Edits to a nanobody against an Amycolatopsis STAS domain protein

The target was a STAS domain-containing protein from Amycolatopsis, possibly one domain of a longer chain: MTEDQWLPLSGSVVETIIQLHVRKEPGATVVSVEGEVDLLTAPRLAAVLTEQADGPAGLLVADLSTVDFFGAAGLEALAQAQRRAVRAGVSFRLVAGPQVRRLLSLLQSEQPLHVYESLAEAIG

The starting binder was a nanobody of 115 residues: QVQLQESGGGLVQPGGSLRLSCAASGSISSFLGVGWYRQPPGKQREWVATIFRSGDTMYADSVKGRFAISRDNAKNTVYLQMNDLKPEDTAVYYCNAFLLRDDSWGQGTQVTVSS

Predicted complex (target, then binder):
Amino acid sequence: MTEDQWLPLSGSVVETIIQLHVRKEPGATVVSVEGEVDLLTAPRLAAVLTEQADGPAGLLVADLSTVDFFGAAGLEALAQAQRRAVRAGVSFRLVAGPQVRRLLSLLQSEQPLHVYESLAEAIG
Amino acid sequence: QVQLQESGGGLVQPGGSLRLSCAASGSISSFLGVGWYRQPPGKQREWVATIFRSGDTMYADSVKGRFAISRDNAKNTVYLQMNDLKPEDTAVYYCNAFLLRDDSWGQGTQVTVSS
């Protein structure tokens, strides 16, 4: 296999690499996000979160603490995941570093997302 | 691997409509998502719309309310209905189907919106 998960088209294109890791915890499903969330990669983030929203745990956590870049398309992916989680009766929580938290606070979101500083706080 | 073939592009006046089709050589119901990207002249490829395996849809802000994505699993085809087209919608439109670790891309269809 010469291609990794969610890689952009190979060759000369300047593209962002996103890595998504799903971990099942007692009472929670955690999706950890590394790399960049932009116009090219946001649909992949939304797809994984949407698939996990129906999990038996009742809690879905998107861990964004190690993202390198998070753009406006990422907000739409999180909004889609929240809509799906509400329909499934699953709580949706975020873990975000200072940069992503600052972006979220400056955009004056219509529907606040539940944001935590650490995974332990989001699960606990 | 699944092959994707786009069709339905063309020349249209502003305010007009087009319907793009993406026909797959195999089942599309197994992908996490199928959707559309576009590459305007001299610009980078940008996301347009996605339909997820669940049937949920997601749209870029620039096309919300004007474009509608739909799917026919029996025909292995995804559609993009484009209404109220604007000159800035001019681009090559690409179909994309993705799994966690893999993508399939079509070769693209040209849409030109000219006043």

All structures and binding changes described here were computed, and none was checked by measurement. Residues are numbered sequentially along each chain, not by an antibody scheme.

The nanobody began with its framework and loops against the target helix that runs through Pro43 and Ala47. Framework Tyr37 and Trp47 met target Leu40 and Pro43, while Phe52 and Met58 of CDR2 and Phe98 of CDR3 covered the helix face. Salt bridges joined binder Arg53 to target Glu51, Asp56 to Arg84 and Arg87, Lys64 to Glu76, and Asp103 to Arg44. Each candidate was made from, and compared with, the best design so far, called the template.

The first candidate carried R101N in CDR3, and predicted affinity rose. Arg101 had made no steady contact, whereas Asn101 hydrogen-bonded to the backbone of target Leu20, a suitable partner for a short amide. The pose shifted, bringing binder Leu100 against target Leu20 and Val22 and binder Phe52 against target Thr50. Binder Asp56 lost its hydrogen bond to Gln80, Met58 left Pro43, and Asp61 moved away from the like-charged Glu76. This candidate became the template.

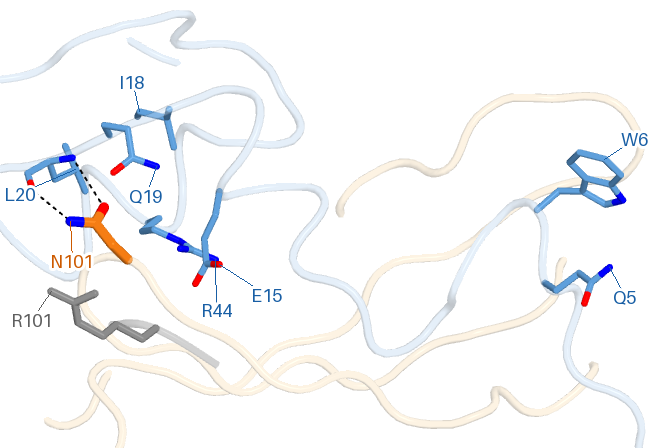
R101N near target Glu15, Gln19, Leu20 and Arg44, with the old side chain in gray, the new one in orange and target residues in blue. Throughout, dashed lines are the polar contacts of just the one model drawn; the description keeps to bonds found in a majority of the models.

With F52L in CDR2, the modelled interaction got weaker. The phenyl ring had spanned target Ala46, Ala47, Thr50 and Gln80, but leucine reached only Ala47 and Thr50. Alanines leave a shallow surface that a broad ring probably covers better. The template was kept.

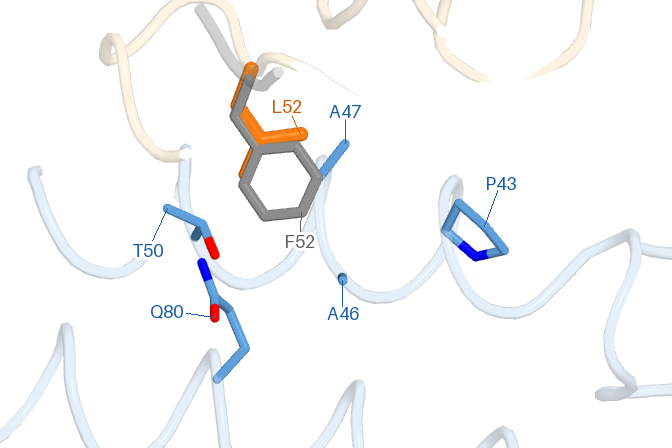
F52L beside target Ala46, Ala47, Thr50 and Gln80.

M58P in CDR2 and L100I in CDR3 were together predicted to be very damaging. Met58 had rested on target Ala46, while proline only grazed Gln80, and binder Phe52 lost its hold on Gln80. Ile100 kept target Leu20 and Val22, lost Val48 and gained a backbone hydrogen bond to Arg44. Proline may have strained its strand, but the edits were not separated, and both were dropped.

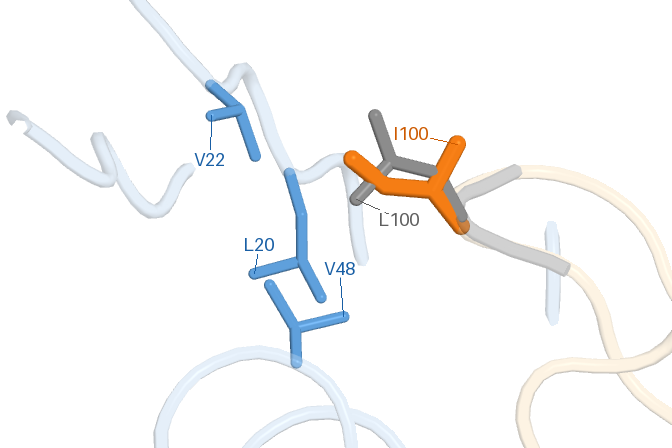
L100I among target Leu20, Val22 and Val48.

F52V made predicted affinity fall steeply. Of the surface under the CDR2 ring, valine retained only target Ala47. It covered less than leucine and fared worse, suggesting that hydrophobicity without reach was not enough.

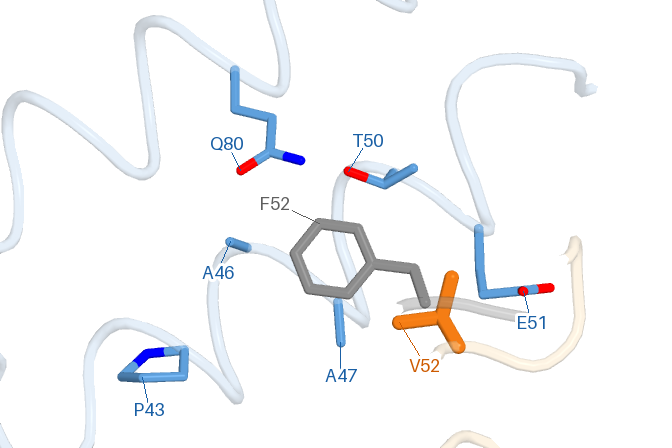
F52V facing target Ala46, Ala47, Thr50 and Gln80.

The next candidate combined F52Y, S54D and D56E in CDR2 with N101D in CDR3, and the modelled interaction became much weaker. It could not be placed reliably, so its contacts were unknown. The edits altered the ring over the helix, a serine skirting target Thr50, Asp54 and Arg84, the acid bridging Arg84 and Arg87, and the amide bonded to Leu20. Added negative charge near target Asp54 might have hurt, but no edit could be singled out.

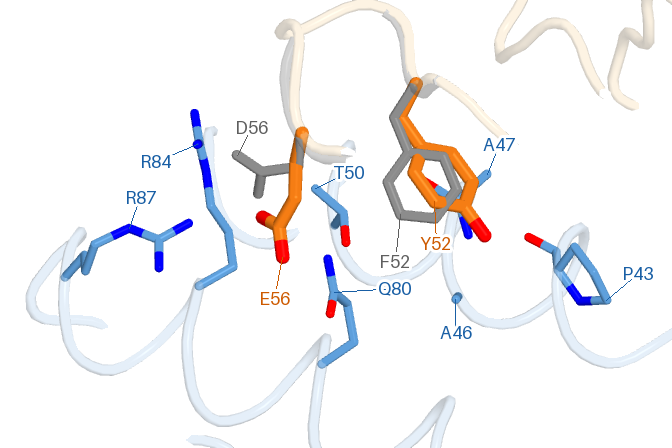
F52Y and D56E laid onto the template's pose, near target Ala46, Ala47, Arg84 and Arg87.

Pairing F52Y with D56Y in CDR2 was predicted to do severe damage. No dependable pose emerged. Tyrosine added a hydroxyl to the ring lying over target Ala46 and Ala47, and at position 56 it removed the charge that had paired with Arg84 and Arg87. Either could have contributed.

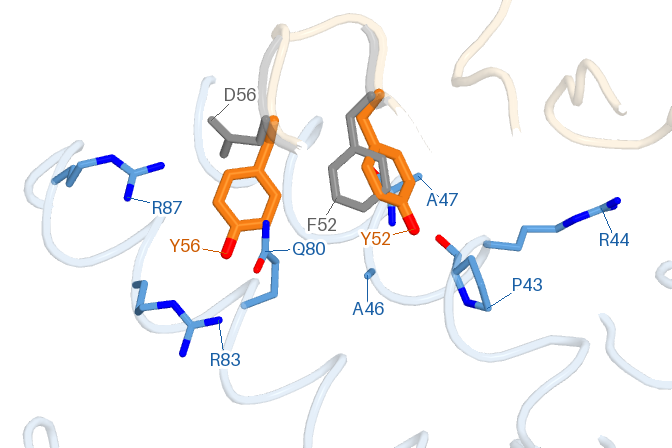
F52Y and D56Y overlaid on the template's pose, near target Ala46, Ala47, Gln80 and Arg87.

After L100R and D102N in CDR3, predicted affinity fell sharply, and the binder's placement was uncertain. Leu100 had sat among target Leu20, Val22 and Val48, a nonpolar patch presumably ill suited to arginine. Asp102 had made a backbone hydrogen bond to target Glu15 while holding a like charge near it. The effect of neutralizing it could not be read from this pair.

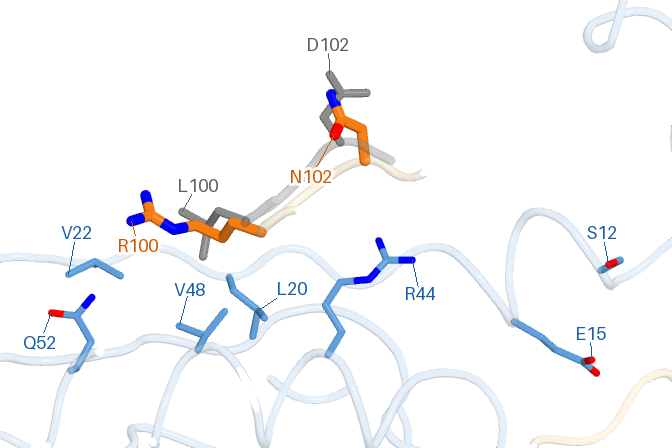
L100R and D102N with target Glu15, Leu20, Val22 and Val48.

D103S in CDR3 weakened the modelled interaction. Asp103 had formed a salt bridge with target Arg44, a hydrogen bond with Ser12 and a backbone hydrogen bond with Glu15. Serine bonded only to Glu15, although binder Asn101 settled closer against Leu20. The salt bridge and Ser12 bond were apparently worth more than relief from the nearby charge of Glu15, and aspartate stayed.

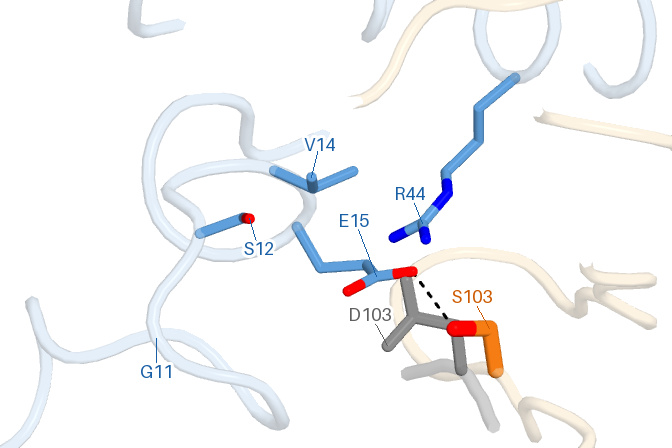
D103S near target Ser12, Glu15 and Arg44.

F52L in CDR2 returned with L100Q, N101W and D103E in CDR3, and predicted affinity dropped a long way. Leu52 missed target Gln80. Gln100 hydrogen-bonded to the Leu20 backbone and, through its own backbone, to Arg44, but gave up the nonpolar contacts. Trp101 merely brushed the surface where asparagine had bonded. Glu103 kept the Arg44 salt bridge and touched Val14, but lost its bonds to Ser12 and Glu15. New contacts from binder Thr50 to Pro43 and Asp56 to Gln80 did not rescue the set.

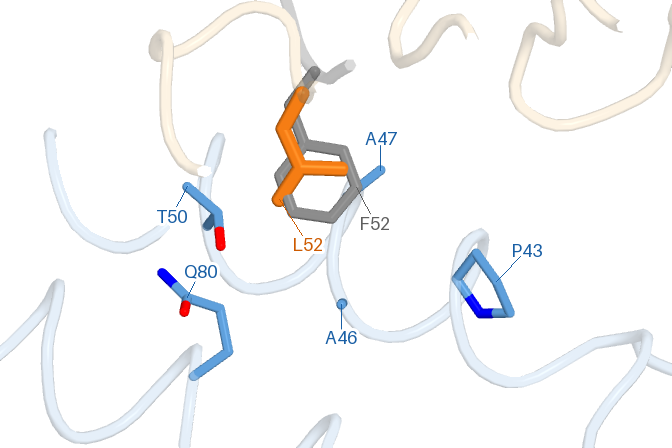
F52L over target Ala46, Ala47, Thr50 and Gln80.

A candidate with L32E in CDR1, T57L in CDR2, and N101I and D103F in CDR3 gave a far weaker modelled interaction and no trustworthy pose. Glutamate replaced a leucine lying against target Glu51, inviting repulsion. Thr57 had bonded to Gln80 through its backbone, and nonpolar side chains now replaced the polar partners of Leu20 and Arg44. The share of each edit was unresolved.

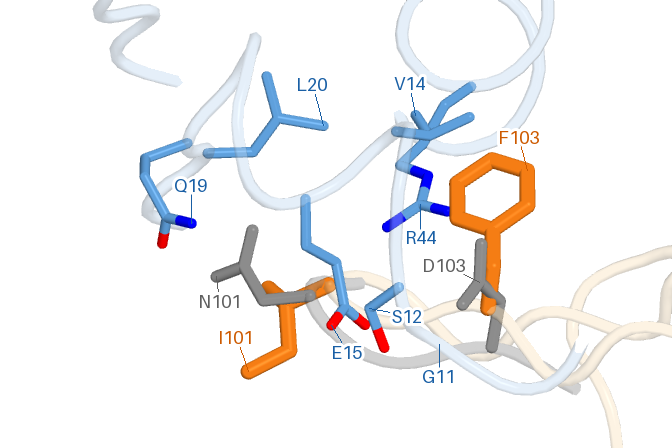
D103F and N101I laid onto the template's pose, near target Ser12, Glu15, Leu20 and Arg44.

R53N in CDR2 was predicted to be damaging. Arginine had formed a salt bridge with target Glu51, which the shorter, neutral asparagine hardly reached. The lost charge pair was the likely cause, and the template stood.

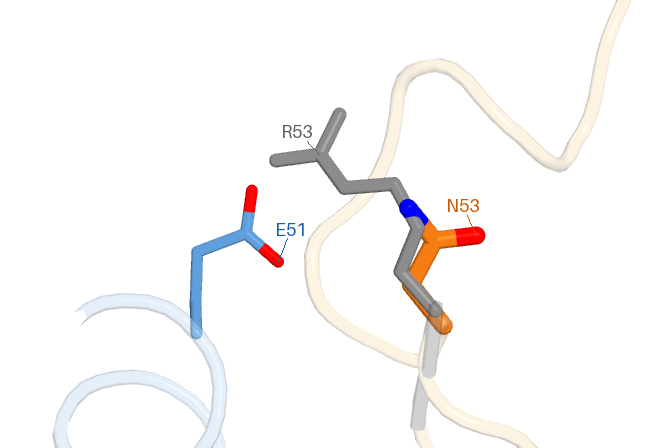
R53N opposite target Glu51.

When D56Y was tried alone, predicted affinity fell heavily and the complex had no reliable arrangement. Replacing the CDR2 partner of target Arg84 and Arg87 with a bulky neutral ring was thus enough for a large loss. The earlier pairing with F52Y therefore said little about tyrosine at 52.

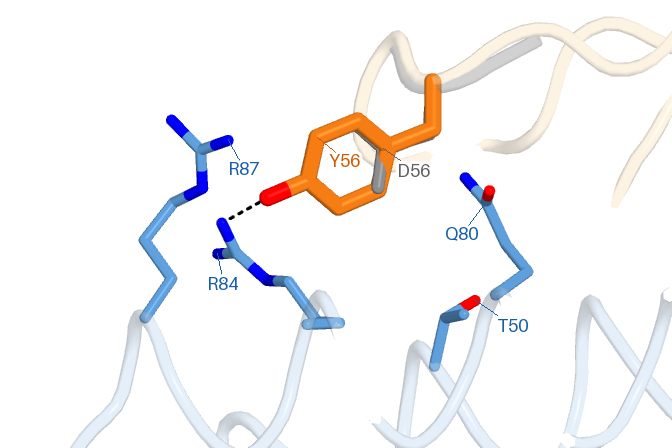
D56Y near target Gln80, Arg84 and Arg87.

With D56G in CDR2 and L100V in CDR3, the modelled interaction got weaker. Glycine abandoned the salt bridges to target Arg84 and Arg87. Val100 kept Leu20 and Val48 and gained a backbone hydrogen bond to Arg44, but lost Val22. Binder Asp103 moved against Glu15, while Phe52 slipped off target Thr50 and Gln80. The loss was milder than with D56Y, hinting that tyrosine's bulk had also mattered.

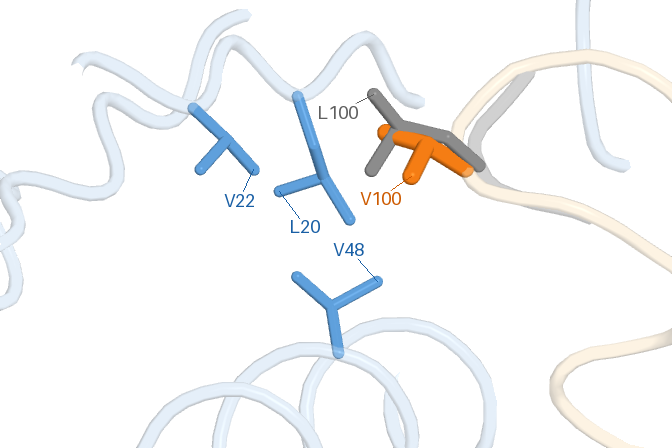
L100V among target Leu20, Val22 and Val48.

F52Y in CDR2 with D103T in CDR3 lowered predicted affinity greatly, leaving the pose undetermined. Threonine, like serine, could not replace the salt bridge to target Arg44. The larger loss than with D103S cast suspicion on the tyrosine hydroxyl over the helix, though F52Y was never tested alone.

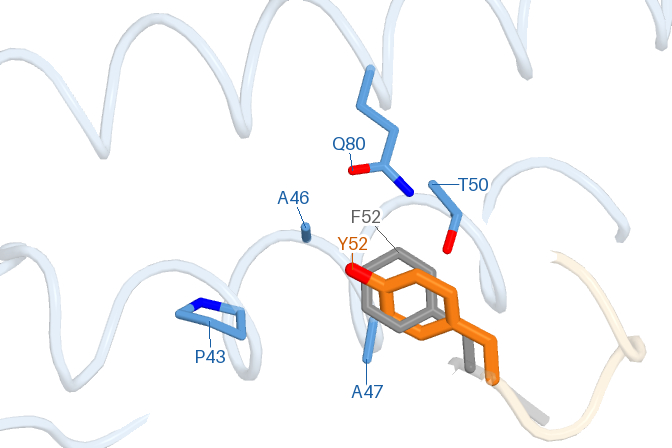
F52Y beside target Ala46, Ala47, Thr50 and Gln80.

V34M in CDR1 and D102T in CDR3 were predicted to be advantageous. Neither valine nor methionine at 34 made steady contact with the target. Thr102 gave up the backbone hydrogen bond to target Glu15 and only lightly met Glu15 and Arg44, but it removed a like charge. Binder Leu100 also gained a backbone hydrogen bond to Arg44. Reduced repulsion was a plausible explanation, although an internal effect of Met34 could not be excluded. Both edits entered the template.

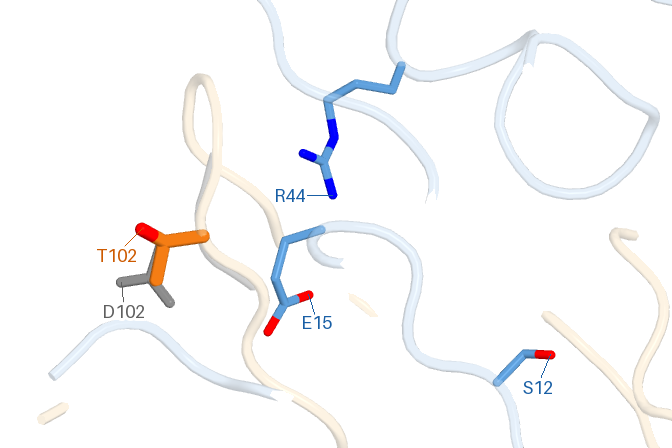
D102T near target Ser12, Glu15 and Arg44.

R53K in CDR2 was predicted to be tolerated, with essentially no change. Lysine preserved the salt bridge to target Glu51, and binder Met58 picked up Gln80. Set beside R53N, this suggested that a long, positive side chain was what mattered. The template kept arginine.

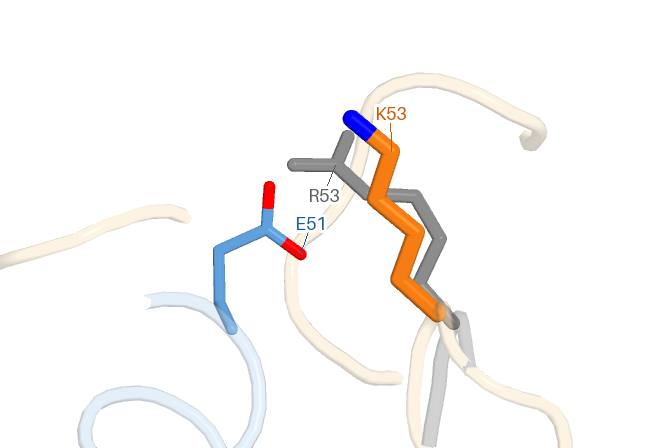
R53K opposite target Glu51.

T50S and S54N in CDR2 came with L99N and L100I in CDR3, and the modelled interaction got stronger. Ser50 touched target Pro43 as faintly as threonine had. Where Ser54 had only skimmed the surface, asparagine hydrogen-bonded to target Thr50 and lay against Arg84. Position 99 went from grazing Arg44 to bonding with it through the backbone, and Ile100 kept all of leucine's contacts. Binder Leu32 gained Ala47 and Val48, while Phe52 traded target Thr50 and Gln80 for Pro43. No edit could be credited alone, but isoleucine evidently could fit at 100, making M58P the likelier source of the earlier loss. The whole set passed into the template.

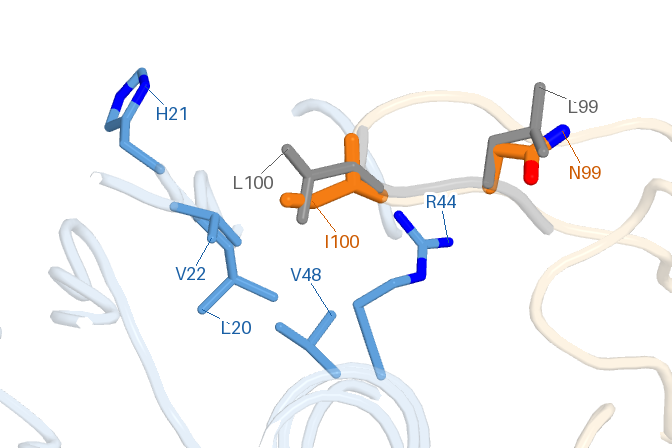
L100I and L99N with target Leu20, Val22, Arg44 and Val48.

F52M in CDR2 caused a large fall in predicted affinity. Methionine kept target Ala46 and Ala47 but lost Pro43, while binder Met58 gained Gln80 and Trp105 gained Ser10. These small contact changes did not fully explain the loss, though a flexible chain may be a poor substitute for a rigid, flat ring. Phenylalanine was retained.

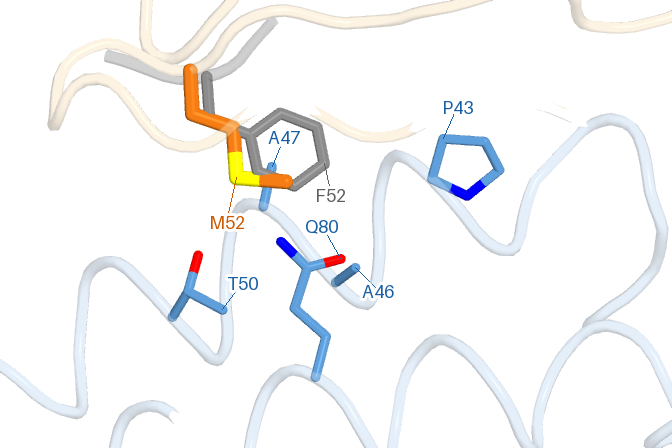
F52M over target Pro43, Ala46 and Ala47.

The best design overall carried V34M, T50S, S54N, L99N, L100I, R101N and D102T: QVQLQESGGGLVQPGGSLRLSCAASGSISSFLGMGWYRQPPGKQREWVASIFRNGDTMYADSVKGRFAISRDNAKNTVYLQMNDLKPEDTAVYYCNAFNINTDSWGQGTQVTVSS

Its predicted binding was far stronger than that of the starting design, and its interface was modelled with confidence.

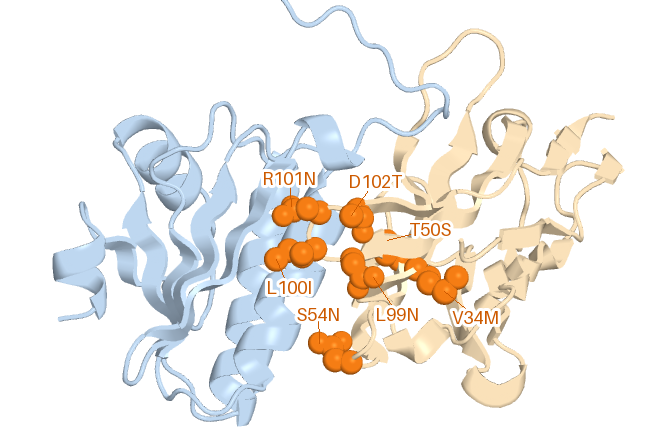
The final complex, with the target in pale blue, the binder in pale orange and side chains that differ from the start as orange spheres.

The predictions favored a binder that covered the target's Pro43, Ala46 and Ala47 with phenylalanine at 52, supported by Leu32, Trp47, Met58 and Phe98, with Tyr37 on target Leu40. They favored leucine or isoleucine at 100 for the Leu20, Val22 and Val48 patch, and asparagine at 101 for the Leu20 backbone. Around this core, they preferred arginine or lysine at 53 for Glu51, aspartate at 56 for Arg84, and aspartate at 103 for Arg44. Asparagines at 54 and 99 and a neutral residue at 102 also suited the models, though only as parts of combined edits. The changes to avoid were aliphatic replacements at 52 and loss of the charges at 53, 56 or 103. With less certainty, the predictions also argued against tyrosine at 52, proline at 58, and polar or charged side chains at 100.